Tuning a minibinder for a Pseudonocardia broussonetiae protein

The target is a PEP-utilising enzyme mobile domain-containing protein from Pseudonocardia broussonetiae, or possibly one domain of it: MAEVLAEGYNVFDTAKSPSGTIKYLEKPADVIGLIKSGKLKDHILLVRGGTTTFLAPALSMGAIGVITMSGSPESHLGILTREFQTPCVMTASLTTSESRYVVGETGDEHFVEIAKALDGRKVRLECTDHEVGRVVADD

The starting design is an 84-residue minibinder: GEFLDELYEMLEELERAPDEDEFEEPKERLLDAFMDLIEDYEEYFEDNDDDDDDDEEEFFEEEIAFLKAFEDFIKRREDKDDRR

Predicted complex (target, then binder):
């Protein structure tokens, strides 16, 4: 019985199903810090949006999976994750919350709620469905 | 390409680093420079001029190429370090 914690848009279909502890990255220093720690590949990376380009070097360094809380598969980060074949679930929403991202309307509380619920959780990404990517508990 | 020439110069400096301790500081400078450059170009492309789409696509292609070159460099270093 696998608990689905969040769902979003699947960026590309893949049998890859990475597992790791979610790490919320808010700014470039967070990415650099994670890279310097040597633990980049232990984490599924959580970022706010699809235009969060400071994540890009992590893809070069072997990031195993990405979750965003806004953006679309056609965004900058969506294109990059597809190029690097890094599983990516975009605009993820918690299954336990009715809050959904709406362009131009969604405030910071939506993102804080998701990050607070997910950061530090061990999860597996399931990205075989053409439309829906899933963040599944693996703890 | 022209947008990322400075980053390629910094990557060449990393390739000449003789050991792991001398590798980390130039790597951090490269990452900082990359993030600054990307932020500057995102702000630049917010300006609307007539050839905006062509320049943005060219920059995107150069960004992907650089990230692939950086990935290749990192993979070569990691294979070397696994011997320890």
């Amino acid at each position: 019985m696998a608990e689905v914690l969040a769902e979003g848009y699947n960026v590309f279909d893949t049998a890859k199903s990475p597992s790791g502890t979610i790490k919320y990255l808010e700014k470039p220093a967070d990415v650099i810090g994670l890279i310097k720690s040597g633990k980049l590949k232990d984490h599924i990376l959580l970022v706010r949006g699809g235009t969060t380009t400071f994540l890009a070097p992590a893809l070069s360094m072997g990031a195993i999976g990405v979750i965003t809380m806004s953006g679309s598969p056609e965004s900058h980060l969506g294109i990059l994750t597809r190029e690097f074949q890094t599983p990516c679930v975009m605009t993820a929403s918690l299954t336990t919350s009715e809050s959904r991202y709406v362009v131009g309307e969604t405030g910071d509380e939506h993102f804080v709620e998701i990050a607070k619920a997910l950061d530090g959780r061990k999860v597996r990404l399931e990205c075989t469905d053409h439309e829906v990517g899933r963040v599944v508990a693996d703890d | 390409g022209e947008f990322l020439d400075e980053l390629y110069e910094m990557l060449e400096e990393l390739e000449r680093a003789p050991d792991e301790d001398e590798f980390e500081e130039p790597k951090e400078r490269l990452l900082d420079a990359f993030m600054d450059l990307i932020e500057d170009y995102e702000e630049y492309f917010e300006d609307n001029d007539d050839d905006d789409d062509d320049d943005e696509e060219e920059f995107f292609e150069e960004e992907i190429a650089f990230l692939k070159a950086f990935e290749d460099f990192i993979k070569r270093r990691e294979d070397k370090d696994d011997r320890r």

The binder's second and third helices lie across a mostly helical site. There the target offers nonpolar residues such as I32, P57, M61 and F84, alongside polar T53, S60 and H76 and charged K36, K41 and E83. All structures and binding outcomes here are computed, and none has been checked by experiment. Each trial modifies the running best, which begins as the starting design.

Trial 1 is M35N+E71T. The binder's M35, in helix 2, nestles among target P28, V31, I32, F54 and P57, while E71, in helix 3, rests on target S60 and F84. What happens to binding?

Prediction: Decline. The variant cannot be placed reliably on the target. Polar asparagine probably suits the greasy patch poorly, though E71T may contribute.

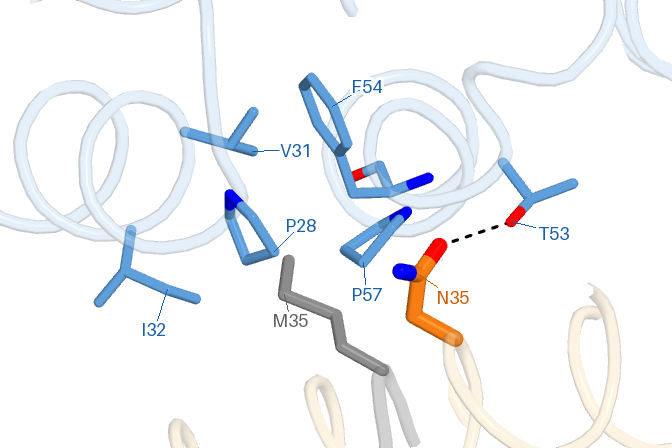
M35N near target P28, V31, I32, F54 and P57, with the old side chain gray, the new one orange and target residues blue. Dashes in these pictures mark polar contacts in a single prediction; the description keeps to bonds found in a majority of the models.

Trial 2 is F70L, at a helix 3 position lying against target S60 and M61. Is binding preserved, improved or reduced?

Prediction: Preserved. Leucine keeps both partners, and binder K27 and L31 also settle against target M61, so the aromatic ring seems dispensable. With no clear gain, the change is not kept.

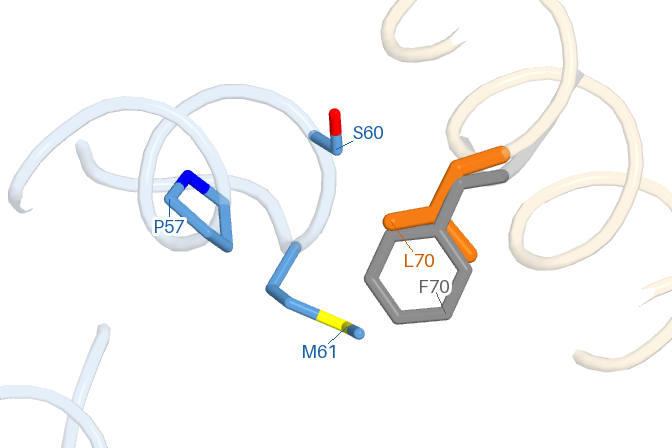
F70L beside target P57, S60 and M61.

Trial 3 is L67P. This helix 3 leucine touches target A56 and F84 and has a backbone hydrogen bond with S60. What is the expected change in affinity?

Prediction: A large decrease. No dependable bound structure emerges. Proline lacks a backbone NH and probably distorts the helix where it meets the target.

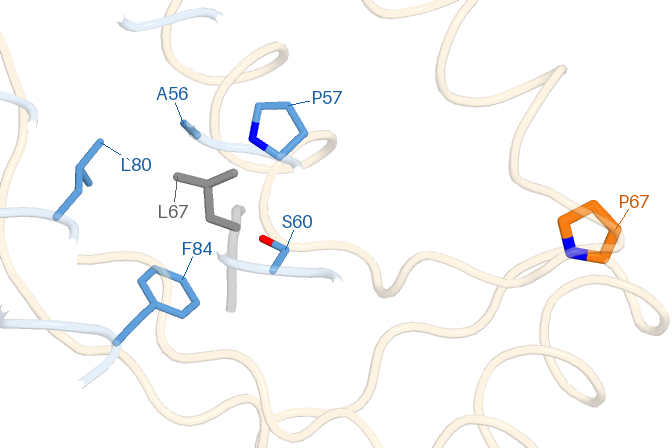
L67P in an overlay with target A56, S60 and F84.

Trial 4 is M35V+F60H+K68Y. Binder M35 fills the patch around target I32. In helix 3, F60 contacts target H76 and I79, and K68 leans on target F84 while hydrogen bonding to the backbone of E83. Briefly, how does binding respond?

Prediction: Steep decline. The binder's placement becomes uncertain. Valine is shorter and histidine more polar than what they replace, which may cost packing, but the three changes cannot be separated here.

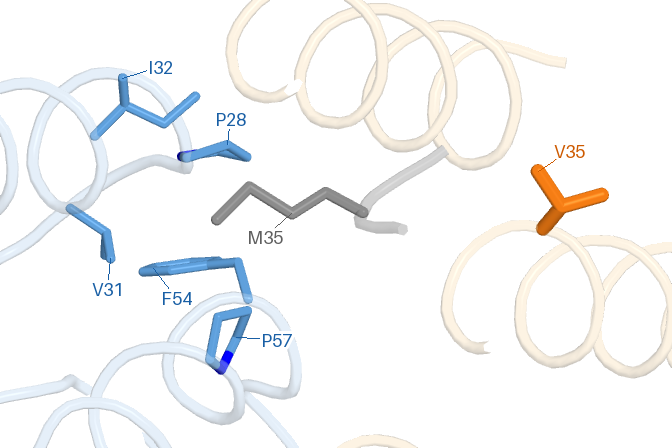
M35V in an overlay with target P28, V31, I32, F54 and P57.

Trial 5 is F60A+E63K. Both binder residues meet target H76, F60 by packing and E63 through a hydrogen bond. Does binding hold, rise or fall?

Prediction: It falls sharply. There is no trustworthy model of the complex. Removing the ring and reversing the neighboring charge plausibly undoes the grip around H76.

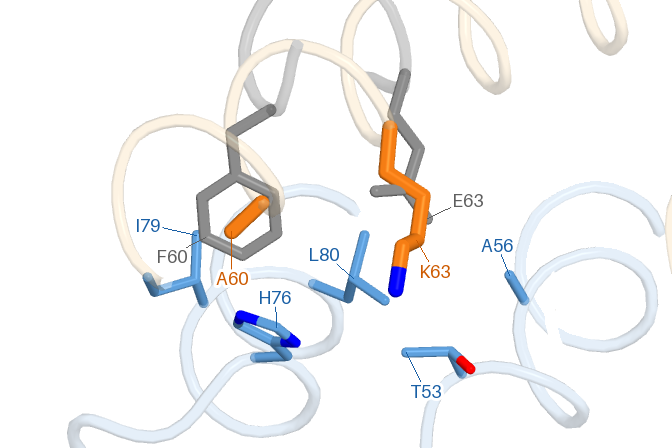
F60A+E63K near target T53, H76, I79 and L80.

Trial 6 is E63K alone, replacing the hydrogen bond partner of target H76. What is expected of affinity?

Prediction: A decrease. The new contacts are unresolved, but lysine cannot accept a hydrogen bond as glutamate does. The milder loss suggests that F60A added damage of its own in trial 5.

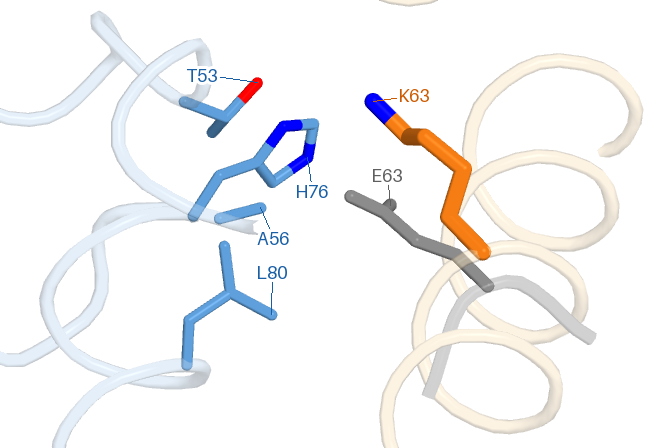
E63K near target T53, A56, H76 and L80.

Trial 7 is D32Y+K68W+E78S. Binder D32 grazes target I32, K68 engages target E83 and F84, and E78 forms a salt bridge with target K41. What verdict describes the effect on binding?

Prediction: Decline. The variant finds no convincing seat. The missing salt bridge or either bulky new ring could be responsible.

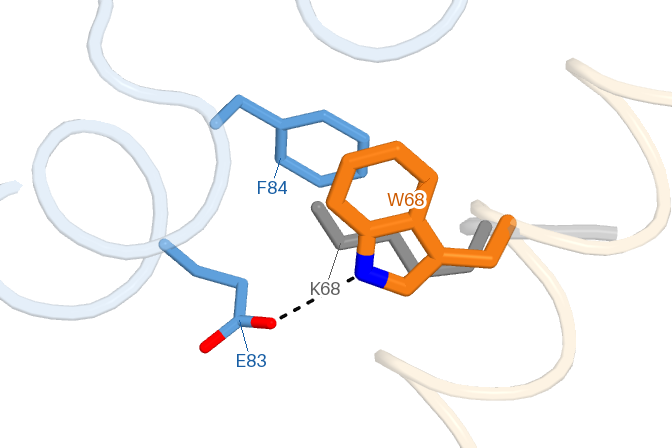
K68W beside target E83 and F84.

Trial 8 is E63S, again at the glutamate bonded to target H76. Is binding maintained, strengthened or weakened?

Prediction: Weakened. The bound arrangement is unclear. Since neutral serine also loses ground, glutamate's reach or negative charge probably matters in itself.

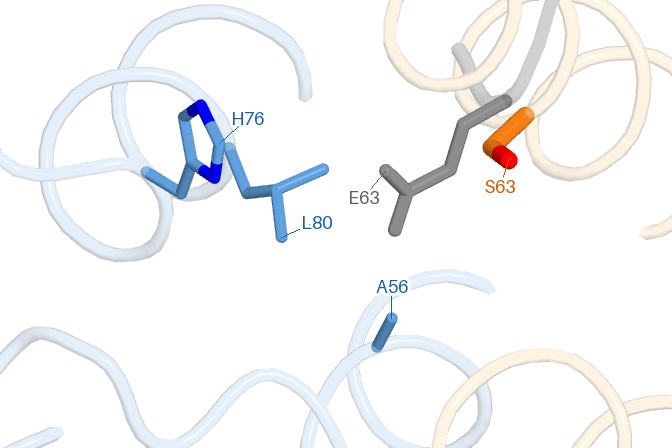
E63S near target A56, H76 and L80.

Trial 9 is K68R+F70Y+E71R. Together these helix 3 residues cover target S60, M61, E83 and F84. How is affinity expected to move?

Prediction: Downward. No contacts can be assigned with confidence. Tyrosine adds a hydroxyl and the arginines alter shape and charge, but no single cause stands out.

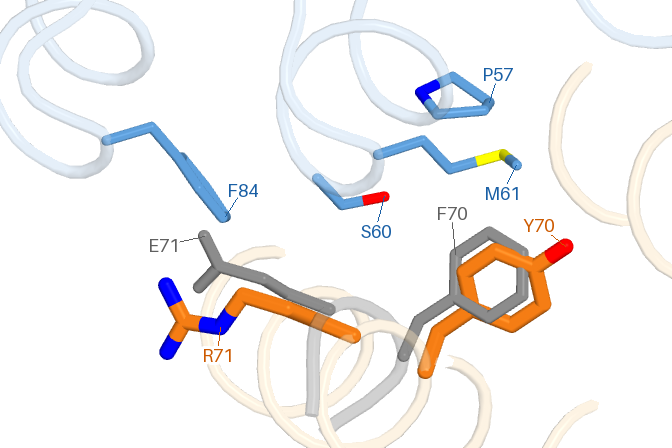
F70Y+E71R near target P57, S60, M61 and F84.

Trial 10 is E42K+F60R. Binder E42, in helix 2, touches and hydrogen bonds to target T53, while F60 lies on target H76 and I79. In short, what is the consequence for binding?

Prediction: Severe decline. The complex is poorly defined. Both changes put positive charge near the same part of the site, and one removes a nonpolar ring, so each may hurt.

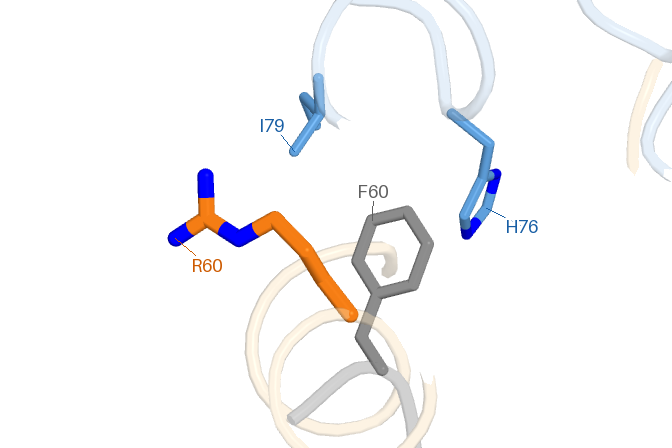
F60R beside target H76 and I79.

Trial 11 is E42R, changing only that partner of target T53. Is binding preserved, improved or reduced?

Prediction: Reduced. The binder has no clear position. Arginine donates hydrogen bonds where glutamate accepts them, and the loss echoes E63K, suggesting that this end of the site prefers acidic partners.

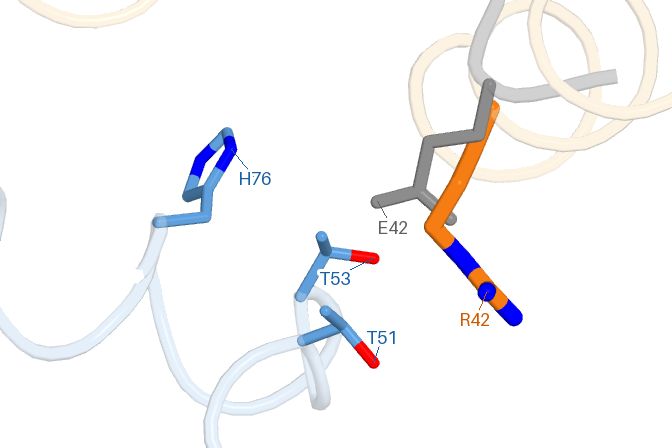
E42R near target T51, T53 and H76.

Trial 12 is E28N+F34E+F70Y. In helix 2, E28 forms a salt bridge with target K36 and F34 covers target A56 and P57. Binder F70 meets target S60 and M61. What affinity change is expected?

Prediction: A decrease. The modelled fit is unreliable. Burying glutamate against alanine and proline is probably costly, although the other changes may share the blame.

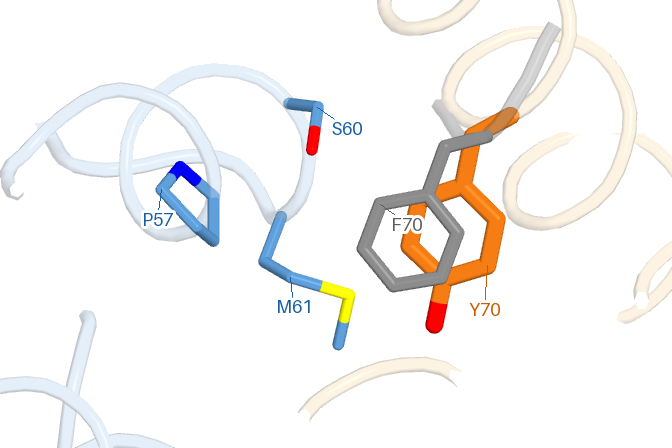
F70Y beside target P57, S60 and M61.

Trial 13 is K68Y alone, at the lysine that touches target F84 and bonds to the E83 backbone. In a word or two, what happens to binding?

Prediction: Steep decline. No firm arrangement is found. A rigid ring probably cannot copy lysine's flexible stem and charged tip. This change could by itself account for trial 4.

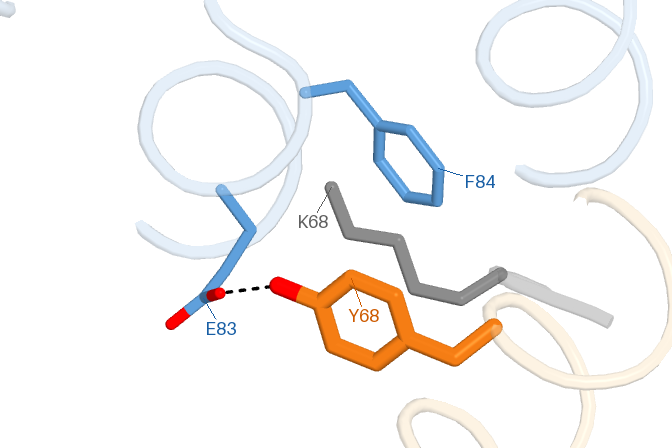
K68Y beside target E83 and F84.

Trial 14 is E28A+E63D+E71Q. These binder glutamates meet target K36, H76 and the S60 and F84 pair, respectively. Does binding hold, rise or fall?

Prediction: It falls sharply. The interface cannot be read reliably. Alanine cannot form a salt bridge and aspartate may fall short of H76, but none of these changes is tested alone.

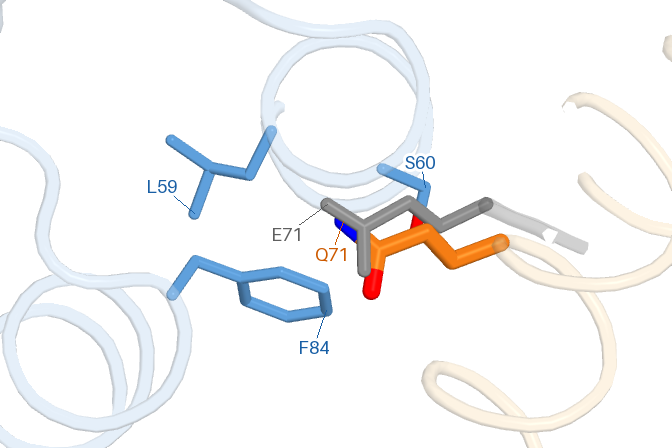
E71Q near target L59, S60 and F84.

Trial 15 is E28K+L31V+E42R. Along helix 2, E28 pairs with target K36, L31 sits against target I35 and P57, and E42 bonds to target T53. What is expected of affinity?

Prediction: A large decrease. The binding geometry is in doubt. The loss exceeds that of E42R alone, perhaps through repulsion from target K36 or valine's shorter reach.

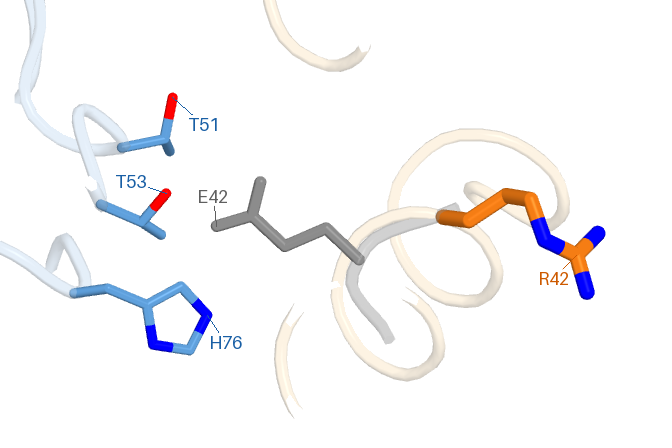
E42R with target T51, T53 and H76.

Trial 16 is M35F, at the methionine surrounded by target P28, V31, I32, F54 and P57. What is the effect on binding?

Prediction: Negligible. Phenylalanine retains those partners except V31, suggesting that the patch accepts large nonpolar side chains of different shapes. The starting design remains the running best.

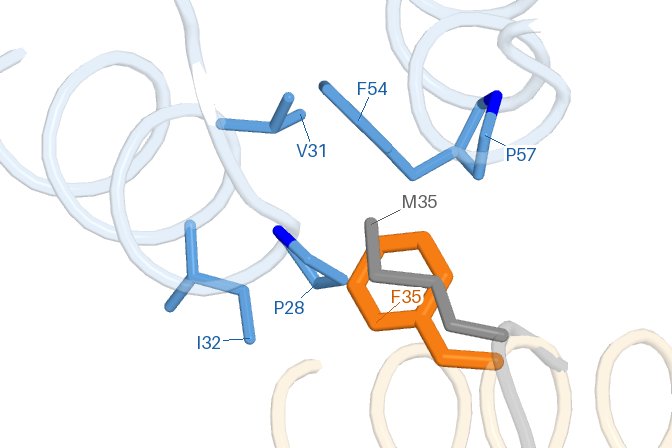
M35F among target P28, V31, I32, F54 and P57.

Trial 17 is D49E, in a binder loop with no lasting contact with the target. Is binding preserved, improved or reduced?

Prediction: Improved. Glutamate keeps the charge and adds a little length, but it has no consistent partner either, so the contacts do not explain the gain. D49E joins the running best.

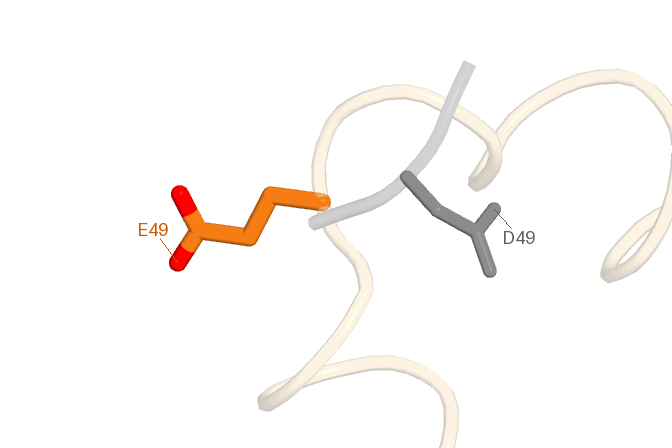
D49E in an overlay, with no target residue near enough to draw.

Trial 18 is K27L+E57N. Binder K27, in helix 2, only brushes target M61, and E57, in helix 3, has no regular target partner. What affinity change is expected?

Prediction: An increase. L27 lightly touches target I35 and M61. Elsewhere, binder E24 gains packing and a salt bridge with target K36, and K68 now rests against target E83. Leucine may suit its nonpolar neighbors better than lysine, but either change could be responsible. Both are carried forward.

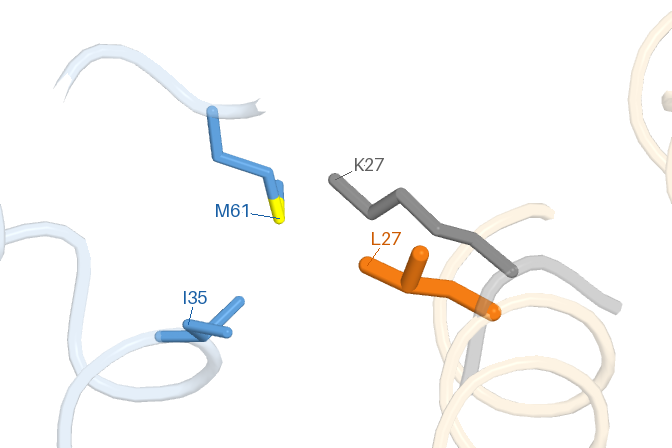
K27L beside target I35 and M61.

Trial 19 is L67S+E71R+I74V, all in helix 3. L67 touches target A56 and F84 and has a backbone hydrogen bond with S60, E71 lies on target S60 and F84, and I74 contacts target M61. How does binding respond?

Prediction: Improvement. S67 keeps the backbone bond and the F84 contact but lets go of A56. R71 keeps its predecessor's partners, despite sitting near the like charge of target K41, and V74 merely skims target S60 and M61. Binder L27 and L31 close onto target M61, while binder D32 takes over from E24 and E28 in the salt bridging of target K36. Smaller side chains may let the helices settle differently, though no change can be credited alone. All three are kept.

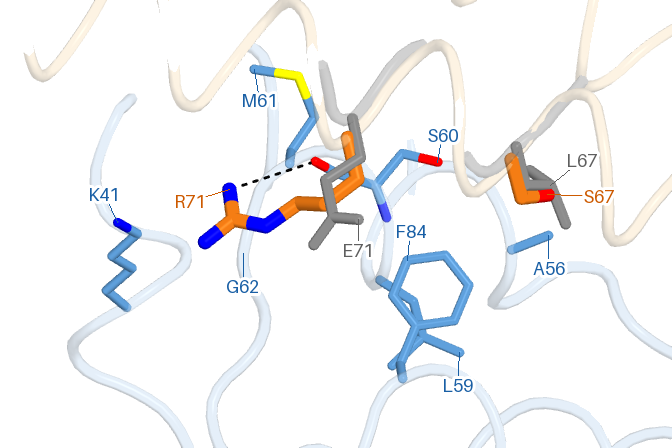
L67S+E71R near target K41, A56, S60, M61 and F84.

The best design overall carries K27L+D49E+E57N+L67S+E71R+I74V and is predicted to bind far better than the start, with a confidently modelled interface: GEFLDELYEMLEELERAPDEDEFEEPLERLLDAFMDLIEDYEEYFEDNEDDDDDDENEFFEEEIAFSKAFRDFVKRREDKDDRR

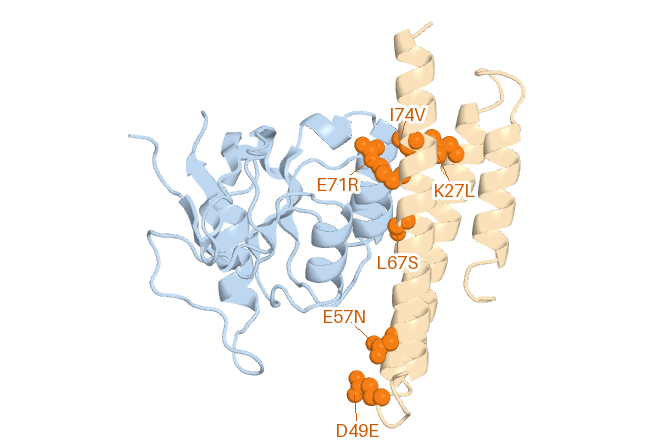
The final complex, with the target pale blue, the binder pale orange and side chains that differ from the start as orange spheres.

The predictions favor a nonpolar core spread over both helices. Binder position 35 suits a large hydrophobe, methionine or phenylalanine, for the patch around target I32 and F54. Binder F34 and I38 cover target P57, and F60 covers target H76 and I79. Target M61 is met by L27, L31 and position 70, where phenylalanine and leucine do about equally well. Position 67 can be small, at least alongside R71 and V74, with its backbone hydrogen bond intact.

Around that core, the predictions favor glutamates at binder positions 42 and 63, which end up against target T52 and T53, and lysine at 68 for target E83 and F84. The best design also keeps acidic partners for target K36 and K41, and benefits from loop residue E49 for reasons the contacts leave open. The clearest things to avoid are proline at 67, tyrosine at 68, positive charge at 42 or 63, serine at 63 and loss of the ring at 60. Polar replacements at 34 and 35 also look unfavorable, though they appear only alongside other changes.